# Designing a nanobody against the nascent polypeptide-associated complex protein

The target was the nascent polypeptide-associated complex protein from the TACK group.

Target sequence: MMFRGNRQFRRMFDKMGLNMNQLDDVEEVIIKTASKDIIVKKPTVAEIQAQDSTIYQVVAEDIEEIEKEVKKFNEEDVMLVAQQAGVSKEEAEKALEEAEGDLARAILMLTT

Starting nanobody, numbered sequentially along the chain: EVQLVESGGGLVQAGGSLRLSCAASGFTSGLQLFTWYRQAPGKEREWVAAILLDTIIAYADSVKGRFTISRDNSKNTVYLQMNSLKPEDTAVYYCNVRLIDPRGNMPSYWGQGTQVTVSS

In silico complex, binder last:
């Protein structure tokens, strides 16, 4: 256990089913969301295991955020554009990205 | 600064109920372990109930099944519902919060306490 001390506290912690470990030498933690990535470099990280779940506590001093392009289309849209334009799914996806999810515009870009 | 204010204590007959509140303020970020303790005259302070993240809960054997701890995060308030009270539950009840720091520091803060008296 990371914390020192009170015997009552330890018994209470055990009754809660908690096991706490500090993770050594963590290089980074990356939190990926739909709109951005949050990169925490050399954080202090504790793992708290509970009976049905695990909690990671991250102390962040050096944070970098990278914005993501929000996709305005799904896989069905990509397949439709690829079919209609006669191109690969990769090419259809790139066109849809440029067209900001507008299927008609993406097809037009690929056929002219 | 962290501050804890207990309320809801009083005099009640055996078999009765009381609801204690602990209003908390002054927190920075971090993981907060809330615990109710009690201290009867001439006895050592003992833990009663603890809560972490609204769902990770433990009780001392002497109160299990009679007491319920809960937390309202929107009001930063922890509650202790005490049912089927017995004269041996008579004590000053204290709210404690421990801030869990991954680096091993776990400072704790105490309220001033609220008296609960259970008459037979």
């Amino acid at each position: 256990m990371m914390f020192r001390g009170n015997r009552q506290f330890r018994r209470m912690f055990d009754k809660m089913g908690l096991n706490m470990n500090q993770l050594d030498d963590v290089e980074e933690v990356i939190i990926k969301t739909a709109s951005k990535d949050i990169i925490v470099k050399k954080p202090t990280v504790a793992e708290i295991q509970a009976q049905d779940s695990t909690i990671y506590q991250v102390v962040a001093e050096d944070i970098e955020e990278i914005e993501k392009e929000v996709k305005k289309f799904n896989e069905e849209d990509v397949m439709l554009v690829a079919q209609q334009a006669g191109v690969s799914k990769e090419e259809a996806e790139k066109a849809l990205e440029e067209a900001e999810g507008d299927l008609a515009r993406a097809i037009l870009m690929l056929t002219t | 600064e962290v501050q804890l204010v207990e309320s809801g204590g009083g005099l009640v007959q055996a078999g009765g109920s009381l609801r204690l509140s602990c209003a908390a303020s002054g927190f920075t970020s971090g993981l907060q372990l809330f615990t109710w303790y009690r201290q009867a005259p001439g006895k050592e302070r003992e833990w009663v109930a603890a809560i972490l993240l609204d769902t990770i809960i433990a009780y001392a054997d002497s109160v299990k099944g009679r007491f319920t701890i809960s937390r309202d995060n929107s009001k930063n308030t922890v509650y202790l519902q005490m049912n089927s009270l017995k004269p041996e539950d008579t004590a000053v009840y204290y709210c404690n919060v421990r801030l869990i720091d991954p680096r091993g520091n776990m400072p704790s803060y105490w309220g001033q306490g609220t008296q609960v008296t259970v008459s037979s």

All structures and binding effects here were computed rather than measured, and may be mistaken.

## CDR1 and the target's helix

In round 1, L31->P + L33->V lowered predicted affinity relative to the starting design, the first reference. The binder's L31 had only grazed the target, but L33 had packed against the target's helical F9, F13 and M16. The variant could not be placed reliably, so a loss of that hydrophobic packing was only a possible cause.

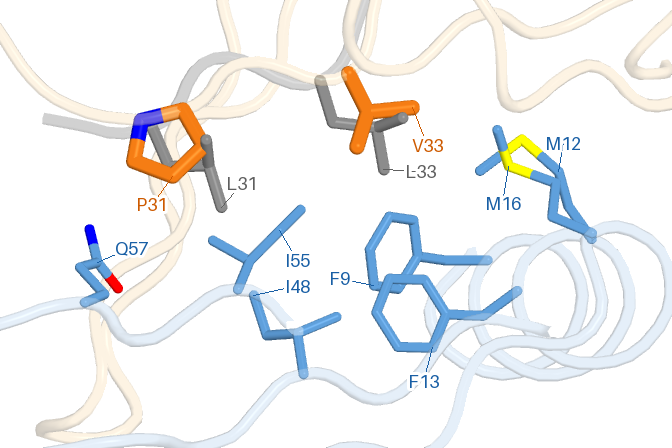
L33->V and L31->P near target F9, F13, M16 and Q57, with old side chains gray, new ones orange and target residues blue. Throughout, dashed lines are the polar contacts of just the one model drawn; the text counts only contacts that most of the models share.

Round 2, L33->P + I51->V + R98->Y + P102->L, was predicted to impair binding. Proline at 33 reached only target M12, and leucine at 102 kept little of proline's packing on the target's strands. Although Y98 lay against target Q8, F9 and M12, the framework lost its hydrogen bonds to Q8 and its salt bridge to K15.

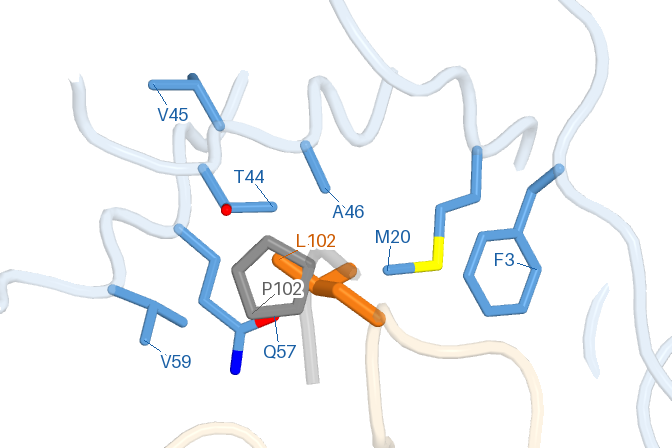
P102->L beside target T44, A46, Q57 and V59.

With L31->F + L33->Q + I56->A + G104->R in round 3, computed binding went down sharply. No dependable pose emerged. A polar group at 33 and a shorter side chain at 56 may both have suited the hydrophobic surface around target M16 poorly.

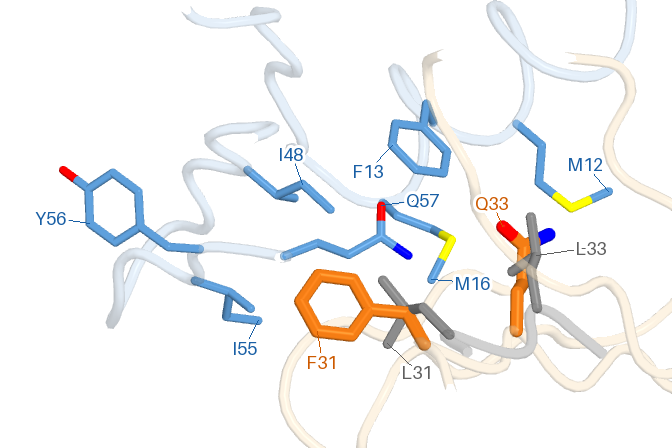
L33->Q and L31->F near target F13, M16, I48 and I55.

## CDR2 and the neighboring surface

Predicted binding was reduced in round 4 by I56->H + M106->K. The binder's I56 had covered target M16, L18 and A50, whereas histidine retained only L18. In CDR3, lysine gave up methionine's packing on target F3 and M20. Both changes put polar groups against nonpolar surface, a plausible reason for the decline.

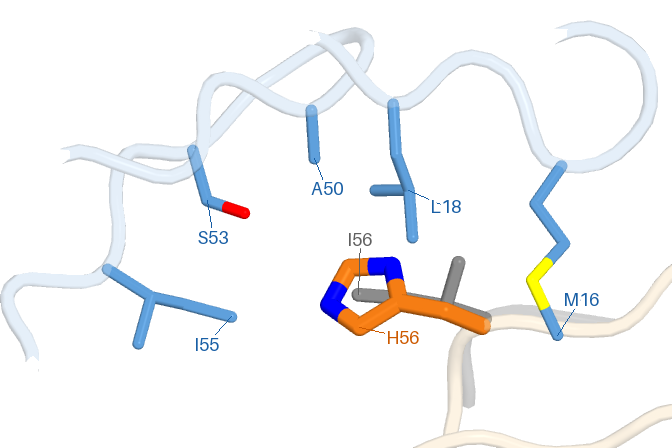
I56->H beside target M16, L18 and A50.

Round 5 made L53->M + Y59->F and left predicted binding essentially unchanged. Methionine packed on target I55 as leucine had, and either ring at 59 merely brushed target K15.

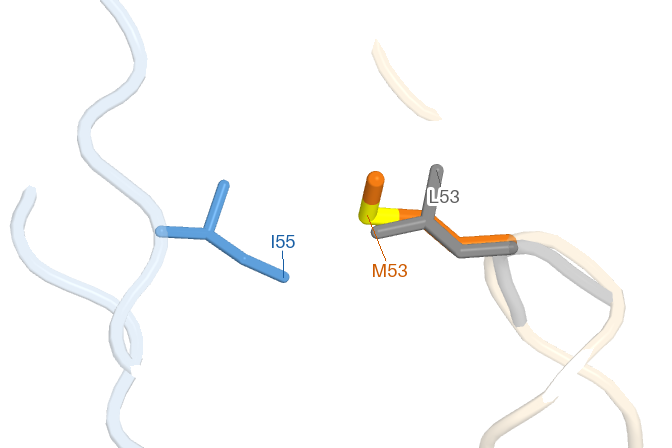
L53->M beside target I55.

## CDR3 around the target's phenylalanines

Predicted affinity was higher after R98->I + I100->L in round 6, and this design became the reference. Isoleucine at 98 kept arginine's contact with target F9 without bringing a charge to the ring. Leucine at 100 moved its packing from target M20 to F13 and preserved the backbone hydrogen bond to Q57. A better hydrophobic fit may have outweighed the loss of the framework's hydrogen bonds to Q8, though neither change was tested alone.

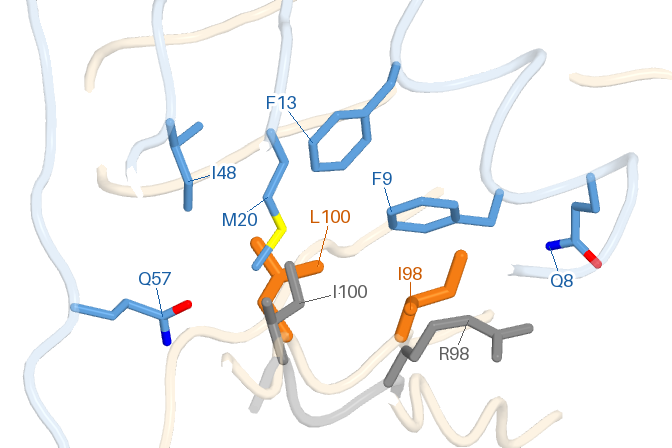
I100->L and R98->I near target F9, F13, M20 and Q57.

S108->E, in round 7, made no real difference to computed binding. Glutamate packed against target Q8, which serine had scarcely reached, but formed no salt bridge. It was not kept.

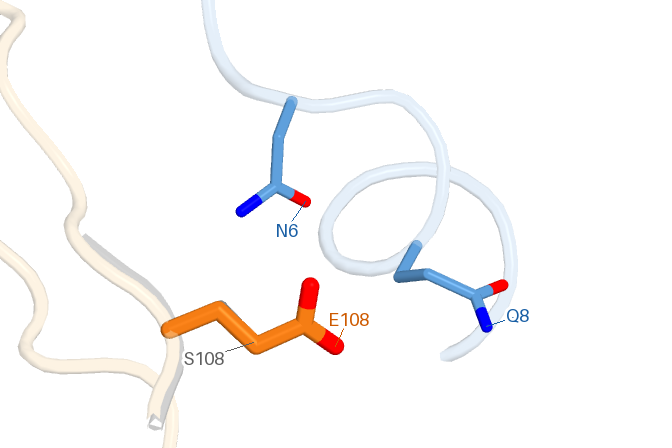
S108->E beside target N6 and Q8.

Round 8 tried S108->Y, which was predicted to improve binding and was carried forward. Tyrosine packed on target F9. The framework's Y37 also met F9 and hydrogen-bonded to the backbone of Q8, while the binder's L33 shifted from F13 and M16 to M12. Set beside the glutamate result, this suggested that aromatic packing on F9 mattered more than side-chain size alone.

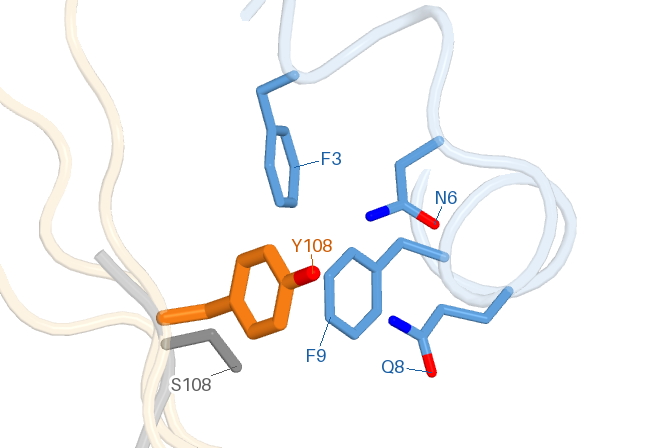
S108->Y near target Q8 and F9.

## The loops across helix and strands

In round 9, L33->K + T35->I + L53->G + I56->L gave much lower predicted affinity. In the reference, binder residues 33 and 35 touched target M12, L53 covered I55, and I56 lay on M16, A50, Q51 and S53. The variant's position was uncertain, but a charge beside M12 and a missing side chain over I55 were plausible liabilities.

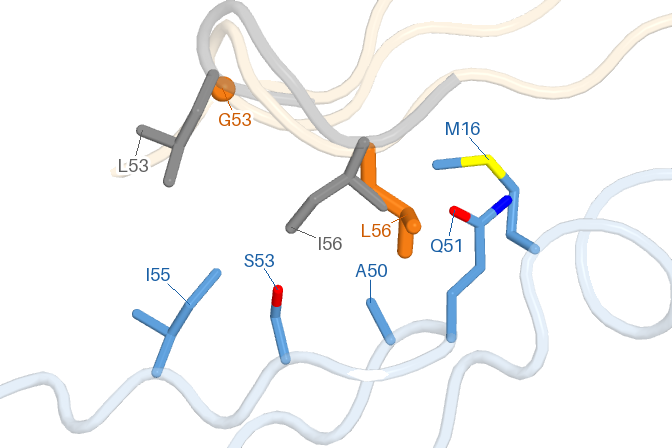
I56->L and L53->G near target M16, A50 and I55, with the variant laid onto the earlier pose.

Computed binding fell steeply with A58->V + L100->Y in round 10. Valine kept target M16 but lost K15. Tyrosine packed on target M20, A46 and Q57 and hydrogen-bonded to Q22, yet leucine's I48 contact and backbone bond to Q57 disappeared. The pose shifted, suggesting that one or both larger side chains did not fit the earlier arrangement.

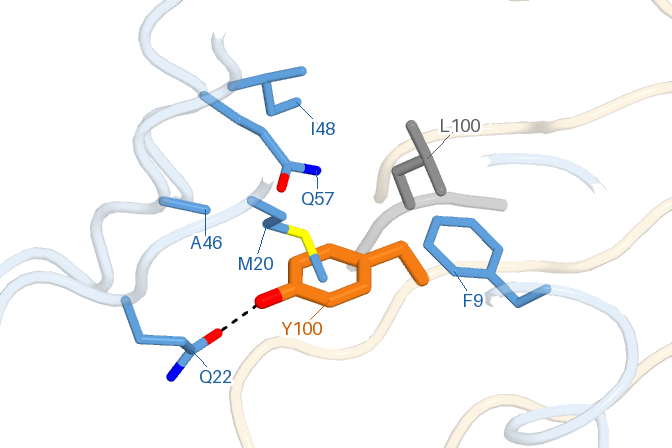
L100->Y among target M20, Q22, A46, I48 and Q57.

Round 11, I98->L + R103->A + M106->F + Y108->D, was predicted to impair binding severely. Leucine at 98 held target F9 but not F13, and alanine at 103 removed a salt bridge to target E61. Aspartate at 108 made no lasting contact, and the binder's Y37 lost its hold on Q8 and F9. Phenylalanine at 106 added F9 packing, apparently too little to compensate.

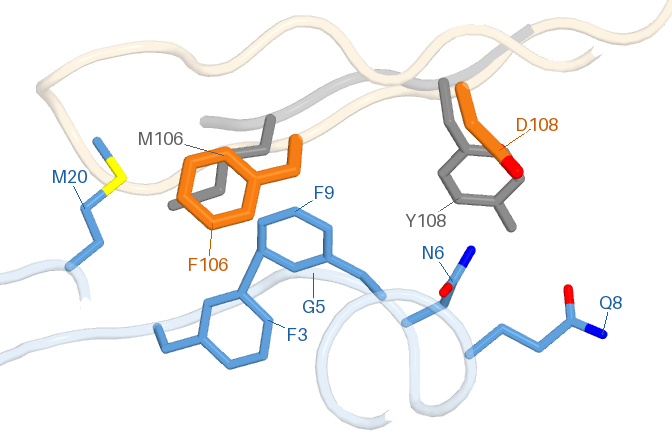
M106->F and Y108->D near target F3, F9 and M20.

## The CDR3 tip and its surroundings

The single change P102->S in round 12 greatly reduced predicted binding. Proline had packed on target Q57 and V59, while serine kept only V59, and the neighboring R103 lost its salt bridge to target E61. Proline's ring restricts the backbone, so it probably shaped the loop as well as supplying nonpolar surface.

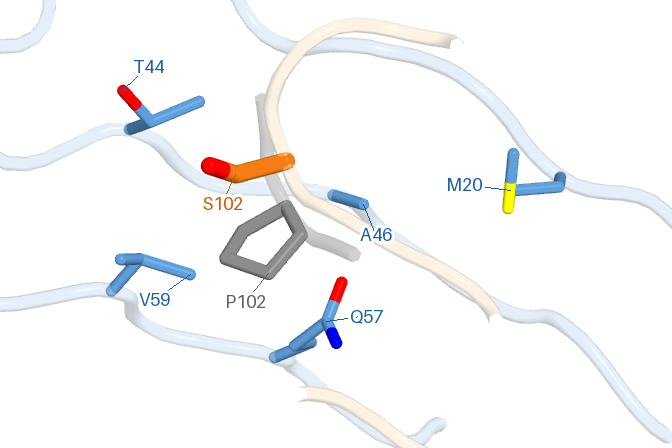
P102->S beside target Q57 and V59.

Predicted affinity was also far lower in round 13, with I57->N + A58->L + P102->K + R103->T. Lysine at 102 took over the salt bridge to target E61 but lost Q57, and T103 had no stable partner. In CDR2, N57 lost the backbone hydrogen bond to target Q51, while L58 lay on L18 and Q51 instead of K15 and M16. As in round 10, a larger residue at 58 accompanied a displaced pose.

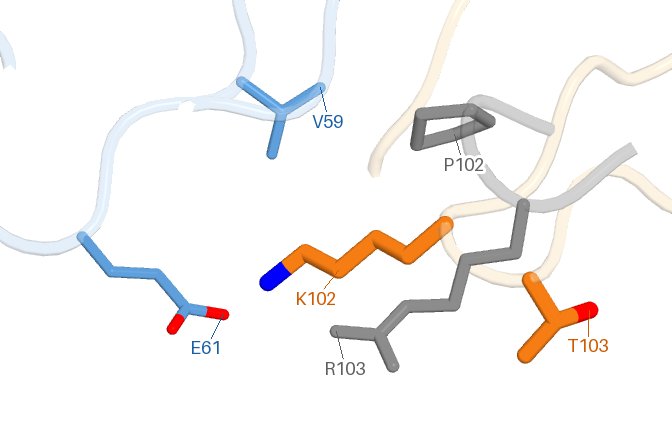
P102->K and R103->T near target V59 and E61, with the old binder laid onto the new pose.

For L31->P + I57->V + P102->A + Y108->K in round 14, computed binding went down. Proline at 31 traded target I55 for Q57, and V57 kept the bond to Q51. Alanine at 102 packed on target T44, A46 and Q57 and made a backbone hydrogen bond to Q57, while K108 still touched F9. The contacts did not clearly explain the decline, though the binder's Y37 lost its bond to Q8.

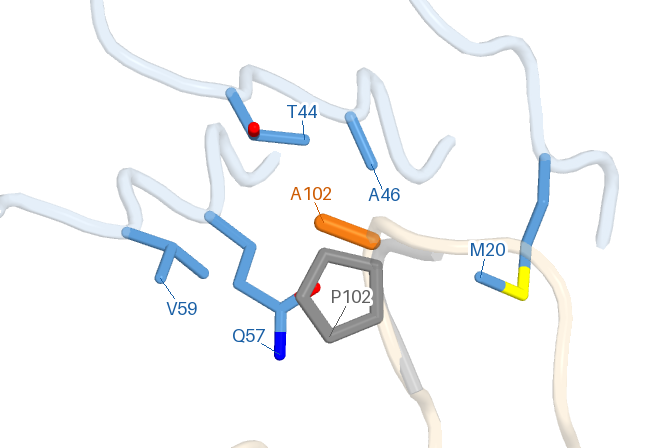
P102->A near target T44, A46, Q57 and V59.

Round 15 combined S29->F + T35->G + N96->L + R103->Y, and predicted binding was improved, making this the reference. Tyrosine at 103 exchanged the salt bridge to target E61 for packing on T44 and V59 and a backbone hydrogen bond to Q22. Leucine at 96 reached target M12 as well as F9, perhaps replacing the M12 contact that glycine at 35 gave up. The binder's F29 only skimmed V59. Broader hydrophobic coverage was a likely benefit, but no single change could be credited.

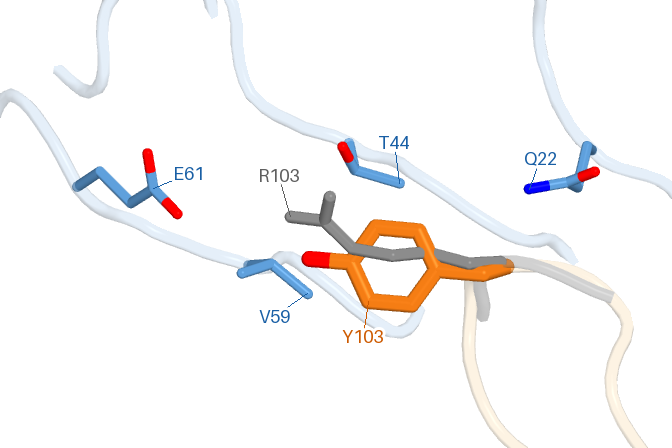
R103->Y near target Q22, T44, V59 and E61.

In round 16, L100->W + P102->T + Y103->D + M106->V lowered predicted affinity substantially. Tryptophan packed on target F3 and M20 but lost leucine's contacts with L18 and I48 and its backbone bond to Q57. Threonine at 102 kept only V59, D103 made no persistent contact, and V106 held F3 without F13. Much of the loop's hold on the strands was gone.

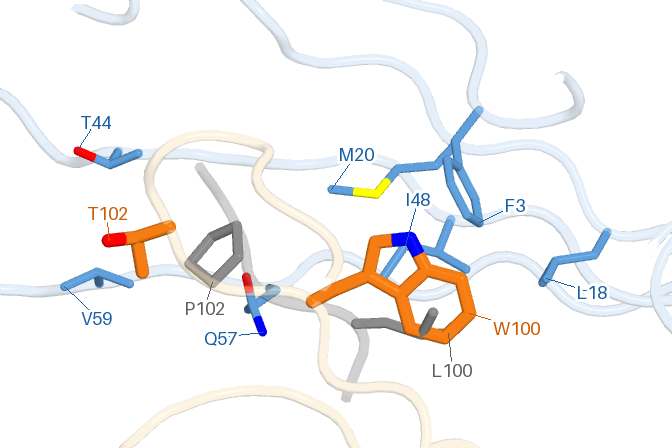
L100->W and P102->T near target F3, M20, I48, Q57 and V59.

## What the predictions favored

The best design came from round 15 and carried S29->F + T35->G + N96->L + R98->I + I100->L + R103->Y + S108->Y. Its predicted affinity was much higher than that of the start, and its interface was modelled with confidence.

Final nanobody: EVQLVESGGGLVQAGGSLRLSCAASGFTFGLQLFGWYRQAPGKEREWVAAILLDTIIAYADSVKGRFTISRDNSKNTVYLQMNSLKPEDTAVYYCLVILLDPYGNMPYYWGQGTQVTVSS

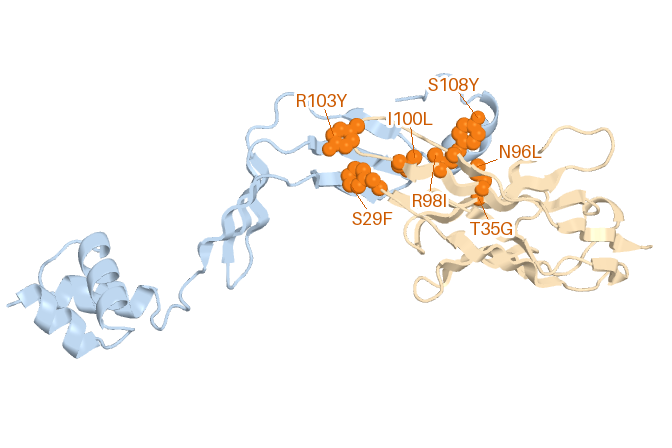
The final complex, with the target pale blue, the binder pale orange and side chains that differ from the start as orange spheres.

On the target's helix, the predictions favored hydrophobic cover for F9, M12 and F13. The binder's L33, L96, I98 and M106 supplied aliphatic packing, and Y37, Y108 and W110 surrounded F9 with rings. Only at 108 was a gain traced to one change. Near target K15 and M16, the favored binder kept I56, a small A58 and the salt bridge from D61, while leucine or methionine at 53 served for target I55.

On the strands, the predictions favored leucine at binder position 100, proline at 102 and, with its accompanying changes, tyrosine at 103. These combined packing on target M20, T44, I48 and V59 with backbone hydrogen bonds to Q22 and Q57.

The clearest thing to avoid was replacing the binder's P102. The predictions also disfavored designs with bulky aromatics at 100, larger residues at 58, substitutes for L33, or polar groups at 56 and 106, although those changes were only tested in combination.